# Shaping an antibody Fv against ribosomal protein uL29

One arginine stood out in this site: set in a helix beside two phenylalanines, it was held by three acidic side chains of the starting antibody. The target was bacterial uL29, a protein of the large ribosomal subunit. Structures and binding effects alike came from computed predictions, not measurements.

Target: MLISEVRDMSEEELDRQIDEQRETLFNLRFRTAIGQETDTSQFRKTRRNLARMLTIRRERDLLSVDDPQIEEQND

Starting Fv: VH: QVQLVQSGAEVKKPGASVKVSCKASGYTFTGYFLGWFRQAPGQGLEWIGDIYPESGNTNYNEIFKGKATMTADTSTNTAYMELSSLRSEDTAVYYCSRDILEIGPAYWGQGTLVTVSS VL: DIQMTQRPDSLSASVGDRVTMSCKSSQSGSEDDDLSFDTTWYQQKPGQPPKLLIYWGSTRESGVPDRFSGSGSGTDFTFTISSLQPEDIATYYCQNEDANSITFGQGTKVEIK

The two are predicted to dock like this:
């Protein structure tokens, strides 16, 4: 997925896509942990897509705030 | 805040076993893969394997299969890694780390020195 | 499995110098993105666990000073300290991950001369 395609997403679509990519990434890693074959190329592609999406979401969050703030983690 | 607190240093003789603990707090222990790593003196970092605590399923680096055994206790939020048949080359600092799937091993325990000497 | 070869093994520089080290993977990263999003960089001081500095090839972790940066494409990745400070004395590791393995470079030890 190109970064330009990510930049065109609404906030709602971006959040939905992030959740979908995280679930895909987890399922790929979990298949390895239970001894099932997993597509390592898809794992790397999914991590890259998620990285782009999270980068764009962070850029949008910074532009919506006049002063840097600690957003914060449930972790 | 995320914390991983490991058990204290161990001194063992060749042929013995050791079990290192890693107590997690500040996050949902069952929701993340937890990795184990070692670092021999003056050497780099080596991945041993990881565990998904909710299921107990594990993935081992091939060179540690049969050597390392990882488990998790979800009632105490504690992960364990046991090394069997210790040799002097197993002397290292052993780390646990919470893996963030999109980033990698991001949060690390303080390390546990295991010294194997006769 | 991905092998990560890091260079140099050690370096010595003065405070304020620009410091650069490299890491090469045995497998190709993304060609479409011009950057490797698989590469993570860590700082480790003696007696301490590794500290994550850079992830997704070039993104700084929260609280990491601007003098630390990462870049690269394909199989070749670079980590730079733009102006070395005394507190930057450490060993630096590159790292890569796929579904079934996690691999570190052998490290670059940075000293002040």
């Amino acid at each position: 997925m190109l970064i330009s395609e990510v930049r065109d997403m609404s906030e709602e679509e971006l959040d939905r896509q992030i959740d979908e990519q995280r679930e895909t990434l987890f399922n790929l890693r979990f298949r390895t942990a239970i001894g099932q074959e997993t597509d390592t190329s898809q794992f790397r592609k999914t991590r890259r897509n998620l990285a782009r999406m999270l980068t764009i979401r962070r850029e949008r969050d910074l532009l919506s705030v006049d002063d840097p703030q600690i957003e914060e983690q449930n972790d | 805040q995320v914390q991983l607190v490991q058990s204290g240093a161990e001194v063992k003789k060749p042929g013995a076993s050791v079990k290192v603990s890693c107590k997690a707090s500040g996050y949902t222990f069952t929701g993340y893969f937890l990795g184990w790593f070692r670092q021999a003196p003056g050497q780099g970092l080596e991945w041993i394997g990881d565990i998904y605590p909710e299921s107990g399923n594990t993935n081992y680096n091939e060179i540690f299969k049969g050597k390392a055994t990882m488990t998790a206790d979800t009632s105490t939020n504690t992960a364990y890694m046991e090394l069997s048949s210790l040799r002097s080359e197993d002397t290292a600092v052993y780390y646990c780390s919470r893996d963030i799937l999109e980033i990698g091993p991001a949060y690390w325990g303080q390390g546990t020195l295991v010294t194997v000497s006769s | 499995d991905i092998q990560m070869t890091q260079r140099p093994d050690s370096l010595s520089a003065s405070v304020g110098d620009r410091v650069t080290m490299s890491c090469k993977s045995s497998q190709s990263g993304s060609e479409d993105d011009d950057l490797s999003f698989d590469t993570t960089w860590y700082q480790q001081k003696p007696g301490q666990p590794p500290k994550l500095l850079i992830y997704w090839g070039s993104t700084r972790e929260s609280g990491v000073p601007d003098r630390f940066s990462g870049s690269g494409s394909g199989t070749d990745f670079t980590f730079t300290i733009s102006s070395l400070q005394p507190e930057d004395i450490a060993t630096y590791y590159c790292q890569n991950e796929d579904a079934n393995s996690i691999t570190f470079g052998q490290g670059t030890k940075v000293e002040i001369k």

Numbering is sequential along each chain. Binder residues are marked VH or VL; unmarked ones, such as that arginine, R29, belong to the target. Each round was compared with the reference, the best design up to that point.

## Round 1

The mutations were G to L at VH position 104, which grazed R47, and D to E at VL position 33, which formed a salt bridge with R52. They were predicted to be severely damaging. No reliable complex emerged; perhaps CDR-H3 needed glycine's small size or flexibility.

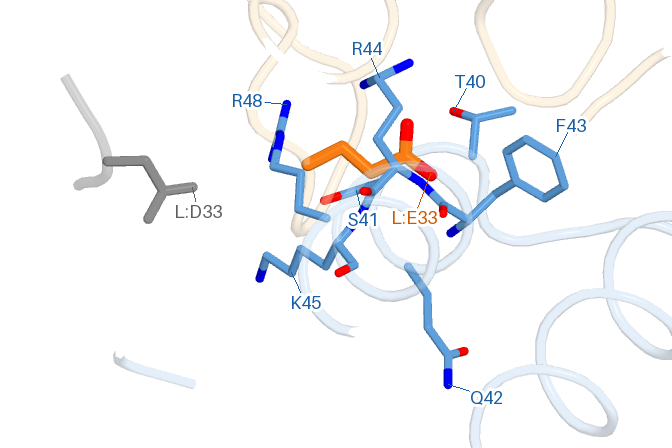
VL D33E overlaid on the reference pose near R44 and R48, with the old side chain gray, the new orange and target residues blue. Throughout, dashed lines are the polar contacts of just the one model drawn; the text follows the consensus of the predictions, so the two can differ.

## Round 2

L to F at VH position 101 replaced a residue lying against L25, F26 and R29. E to Y at VH position 102 replaced one pairing with R22 and touching L50 and L54. The prediction was plainly damaging. Tyrosine kept hydrophobic contacts but lacked the charge for R22, while phenylalanine hardly engaged, suggesting a poorer fit than leucine.

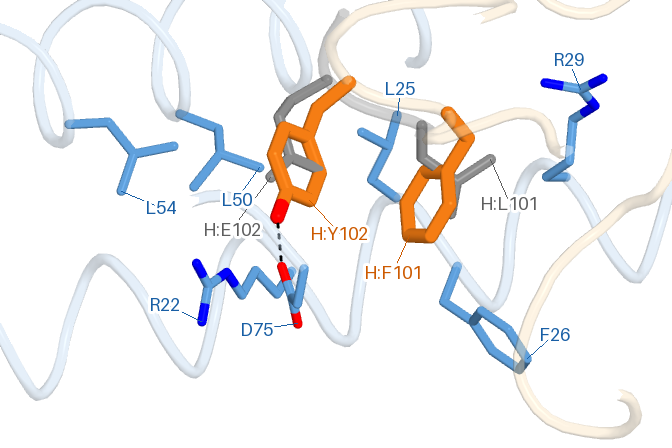
VH L101F and E102Y near R22, L25, F26, R29, L50 and L54.

## Round 3

S to I at VH position 55, against F30, accompanied G to Q at VL position 29, which had no lasting contact. Both together were predicted to be tolerated, with little change, so the reference stayed. Isoleucine still touched F30 and glutamine found no partner. The VL D33 bridge to R52 disappeared, apparently at little cost.

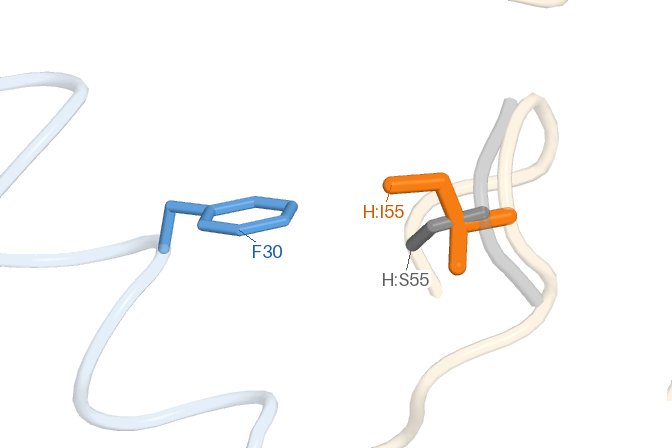
VH S55I beside F30.

## Round 4

N to S at VH position 59, which brushed T32 and A33, joined D to L at VL position 38, the salt-bridge partner of R48. This pair was predicted to be damaging. Its placement was uncertain, but leucine cannot balance an arginine's charge, a plausible cost.

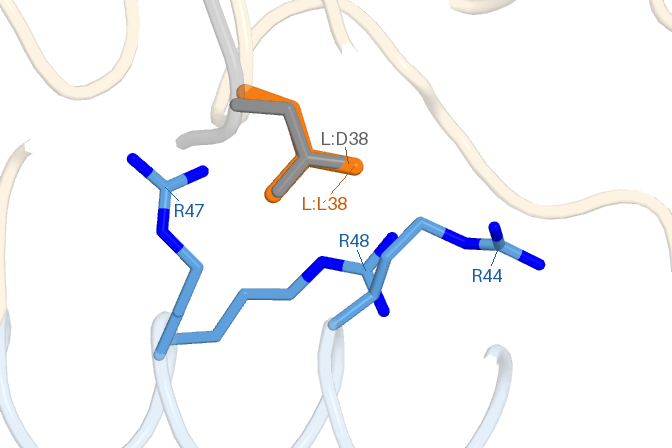
VL D38L overlaid on the reference pose near R44, R47 and R48.

## Round 5

The mutations were Y to V at VH position 52 (against F26 and F30), G to D at VH position 104 (near R47), and W to R at VL position 56 (against A51 and L54). Severe damage was predicted, and no dependable pose resulted. Removing both aromatic rings probably uncovered hydrophobic surface, and the added arginine faced an already positive helix.

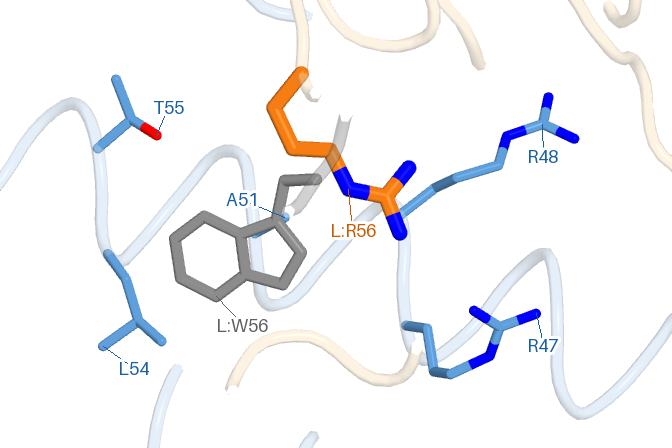
VL W56R with R47, R48, A51, L54 and T55.

## Round 6

E to D at VH position 102 shortened the partner of R22, L50 and L54. With it came D to F at VL position 98, which skimmed F43 and R44, and I to P at VL position 102, which skimmed R29. The set was predicted to be damaging. The pose shifted and both new VL residues made only glancing contact. Aspartate kept R22 but lost the leucines, suggesting that glutamate's length mattered.

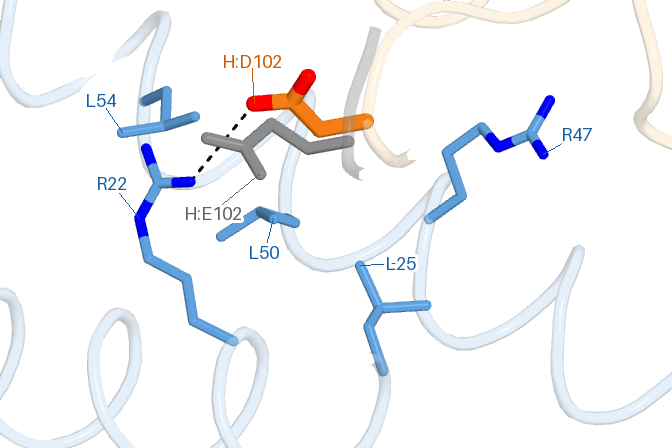
VH E102D with R22, L50 and L54.

## Round 7

VH received Y to F at position 27 (hydrogen-bond capable, and against D75), F to H at position 33 (against F26, R29 and A33), and N to Y at position 59 (near T32 and A33). They were predicted to be damaging. In a shifted pose, VH Y59 reached F30, but VH F27 left D75 and VH H33 retained only F26. The more polar ring may have covered this patch poorly.

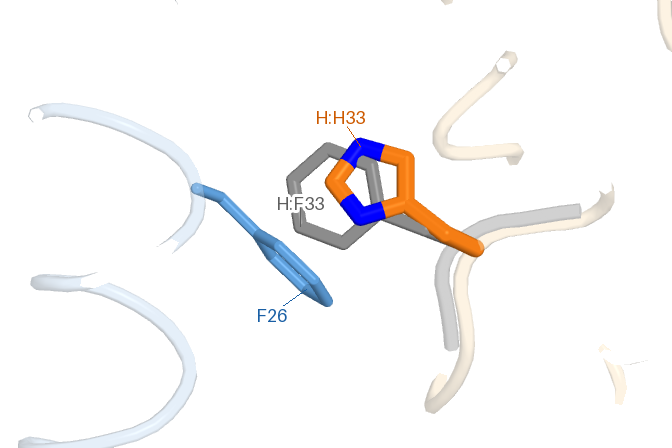
VH F33H beside F26, with the old binder overlaid on the new pose.

## Round 8

R to A at VH position 98, which barely reached D75, was combined with F to W at VL position 37, which rested on R48, A51 and R52. The combination was predicted to be highly damaging. Without a trustworthy pose, crowding by tryptophan and lost support for CDR-H3 remained only possibilities.

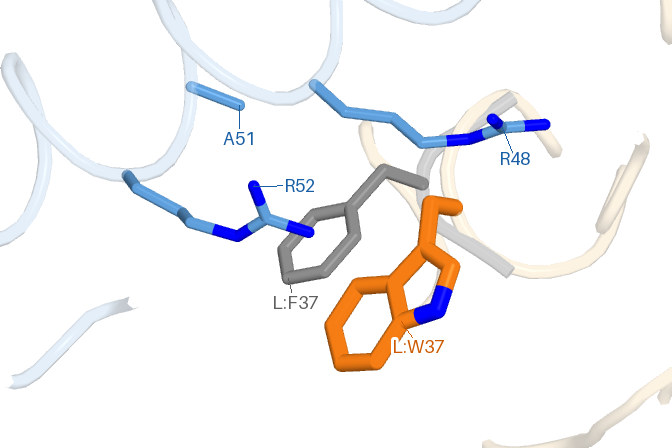
VL F37W overlaid on the reference pose near R48, A51 and R52.

## Round 9

VL received D to N at position 98, lightly touching F43 and R44, and A to G at position 99, resting on F43. The pair was predicted to be advantageous and became the reference. VL N98 settled against T40, and VL N100 gained a hydrogen bond to the T38 backbone, although VL D33 again released R52. Glycine may have let CDR-L3 sit differently, but neither mutation was tested alone.

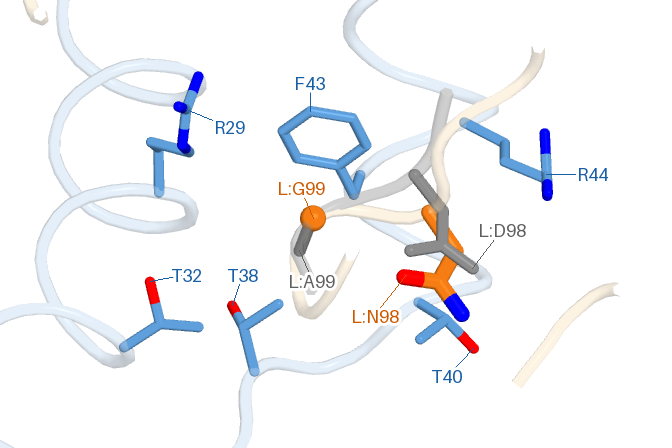
VL D98N and A99G near T32, T38, T40, F43 and R44.

## Round 10

The mutations were D to E at VH position 99 (bridging to R29), Q to I at VL position 27 (no lasting contact), and F to I at VL position 37 (now against R48 and A51). Predicted to be advantageous, all three were carried into a new reference. VL I27 met R44, VL I37 lay against R48 and R52, and VL D33 regained R52. Packing along the arginines' aliphatic stems may have outweighed the lost VH bridge to R29 and hydrogen bond to T38.

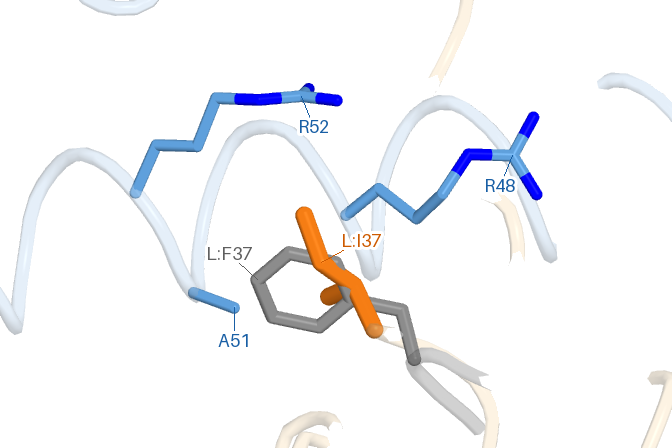
VL F37I with R48, A51 and R52.

## Round 11

I to S at VH position 103, whose backbone hydrogen-bonded to R47, accompanied I to V at VL position 37, against R48 and R52. The predicted effect was severely damaging. The pose moved, the hydrogen bond vanished and valine reached only R48. Both side chains may have been too small to steady their loops.

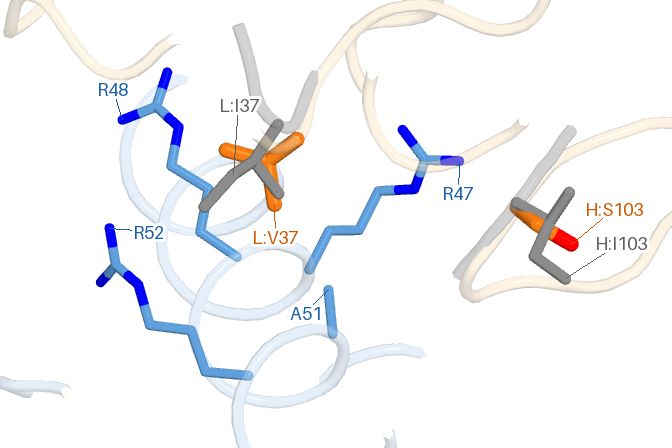
VH I103S and VL I37V with R47, R48 and R52.

## Round 12

N to D at VH position 59 (against T32) came with G to N at VH position 104 (near R47) and I to L at VL position 27 (against R44). These were predicted to be very damaging. As with the earlier replacements of VH G104, no credible pose appeared, casting suspicion on that position without isolating it.

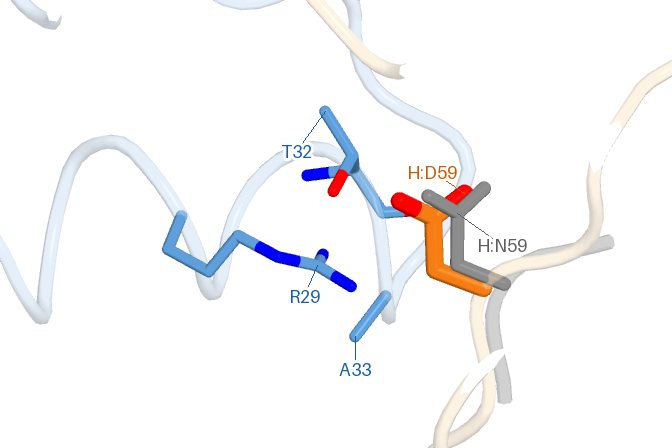
VH N59D overlaid on the reference pose near R29, T32 and A33.

## Round 13

The mutations were T to I at VH position 58 (grazing T32 and A33), L to E at VH position 101 (against L25, F26 and R29), and Y to Q at VL position 55 (grazing R58). The trio was predicted to be severely damaging. The Fv docked differently, with VH I58 and VL Q55 out of contact. Glutamate paired with R29, evidently a poor exchange for leucine's hydrophobic packing.

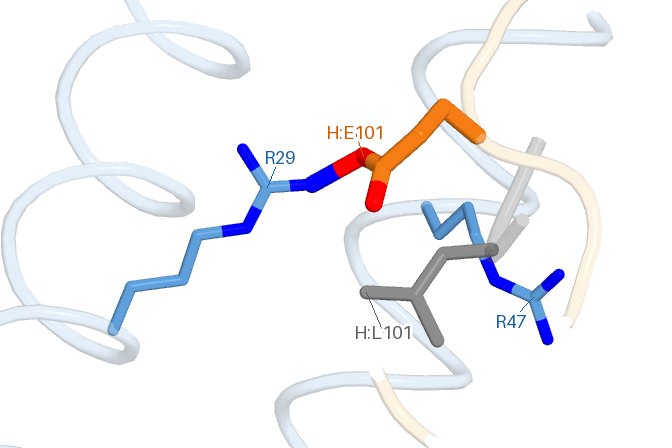
VH L101E near R29 and R47, with the old binder overlaid on the new pose.

## Round 14

F to W at VH position 33 (covering F26, R29, F30 and A33) joined N to T at VH position 59 (against T32) and D to M at VL position 38 (now bridging R44 and R48). Heavy damage was predicted. In the displaced pose, tryptophan missed both phenylalanines and threonine barely met T32. Methionine touched R47 and R48 but formed no salt bridges, a likely further cost.

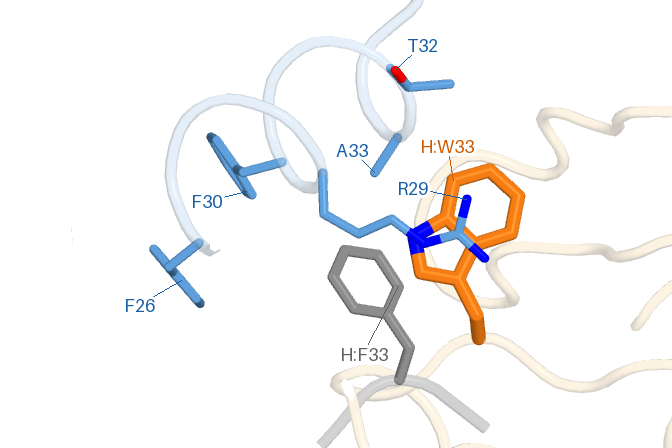
VH F33W with F26, R29, F30, T32 and A33.

## Round 15

F to D at VH position 33 and L to W at VH position 101 altered two residues contacting F26 and R29, while N to H at VL position 98 altered one touching T40 and R44. The changes were predicted to be severely damaging. No convincing complex formed; charge and extra bulk probably both suited the F26 patch badly.

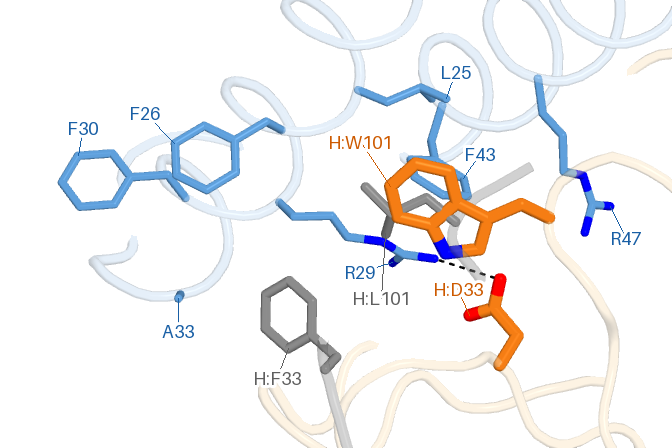
VH F33D and L101W with L25, F26, R29 and F30.

## Round 16

The mutations were F to S at VH position 33 (on the F26 patch), N to H at VH position 57 (against A33 and I34), and Y to M at VL position 55 (near R58). They proved highly damaging in the prediction. The pose shifted, with serine hydrogen-bonding to T40, histidine brushing D39 and methionine disengaged. Losing the ring may have unmoored VH.

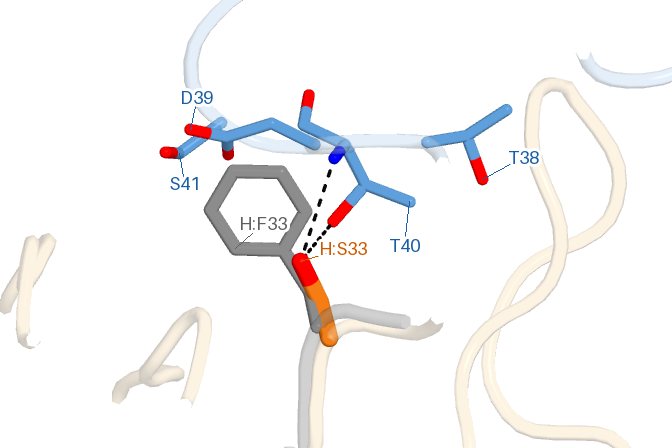
VH F33S near D39 and T40, with the old binder overlaid on the new pose.

## Round 17

L to W at VH position 101 (against L25, F26 and R29) was paired with W to Q at VL position 56 (against A51 and L54). This was predicted to be severely damaging, leaving no reliable pose. Plausibly, one hydrophobic contact was overfilled and the other stripped.

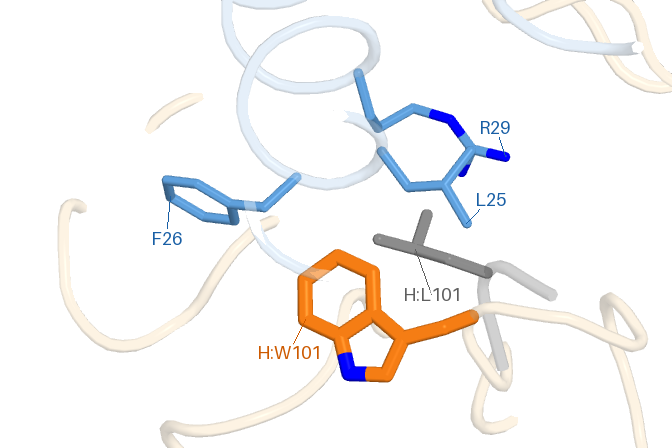
VH L101W with L25, F26 and R29.

## Round 18

I to N at VH position 103, the backbone partner of R47, accompanied N to R at VL position 100, which skimmed T32, T38 and T40. The pair was predicted to be very damaging. Arginine gained a salt bridge to E37, but asparagine lost the hydrogen bond to R47. As in round 11, isoleucine may have been needed to position that backbone.

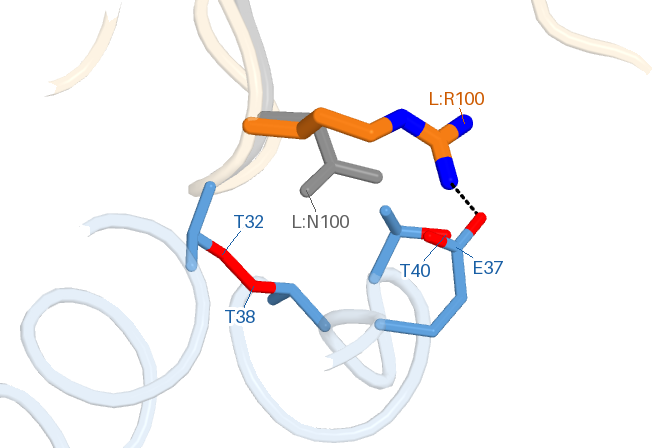
VL N100R with T32, E37, T38 and T40.

## What the target wanted

The round 10 design was best overall, with a confidently modelled interface and predicted binding far better than at the start. It carried VH E99 and VL I27, I37, N98 and G99.

Final Fv: VH: QVQLVQSGAEVKKPGASVKVSCKASGYTFTGYFLGWFRQAPGQGLEWIGDIYPESGNTNYNEIFKGKATMTADTSTNTAYMELSSLRSEDTAVYYCSREILEIGPAYWGQGTLVTVSS VL: DIQMTQRPDSLSASVGDRVTMSCKSSISGSEDDDLSIDTTWYQQKPGQPPKLLIYWGSTRESGVPDRFSGSGSGTDFTFTISSLQPEDIATYYCQNENGNSITFGQGTKVEIK

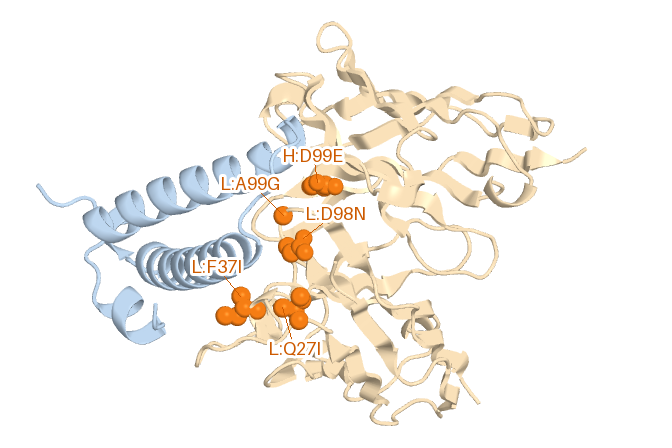
The final complex, with the target pale blue, the binder pale orange and mutated side chains as orange spheres.

Because mutations always came in groups, preferences at single positions were inferred. The predictions favored hydrophobic cover for L25, F26 and F30 from VH F33, Y52 and L101, and for A51 and L54 from VL W56. They favored acids facing the arginines: VH D50 at R29, the long VH E102 at R22, VL D38 at R44 and R48, and VL E97 at R47. Isoleucines at VL positions 27 and 37 suited the arginine stems, while VL N98 and G99 fitted beside T40 and T32.

The predictions argued against replacing VH G104 or I103, resizing or adding polarity at VH F33 and L101, making VL W56 polar, and removing the charge of VL D38. An extra salt bridge did not make up for lost packing.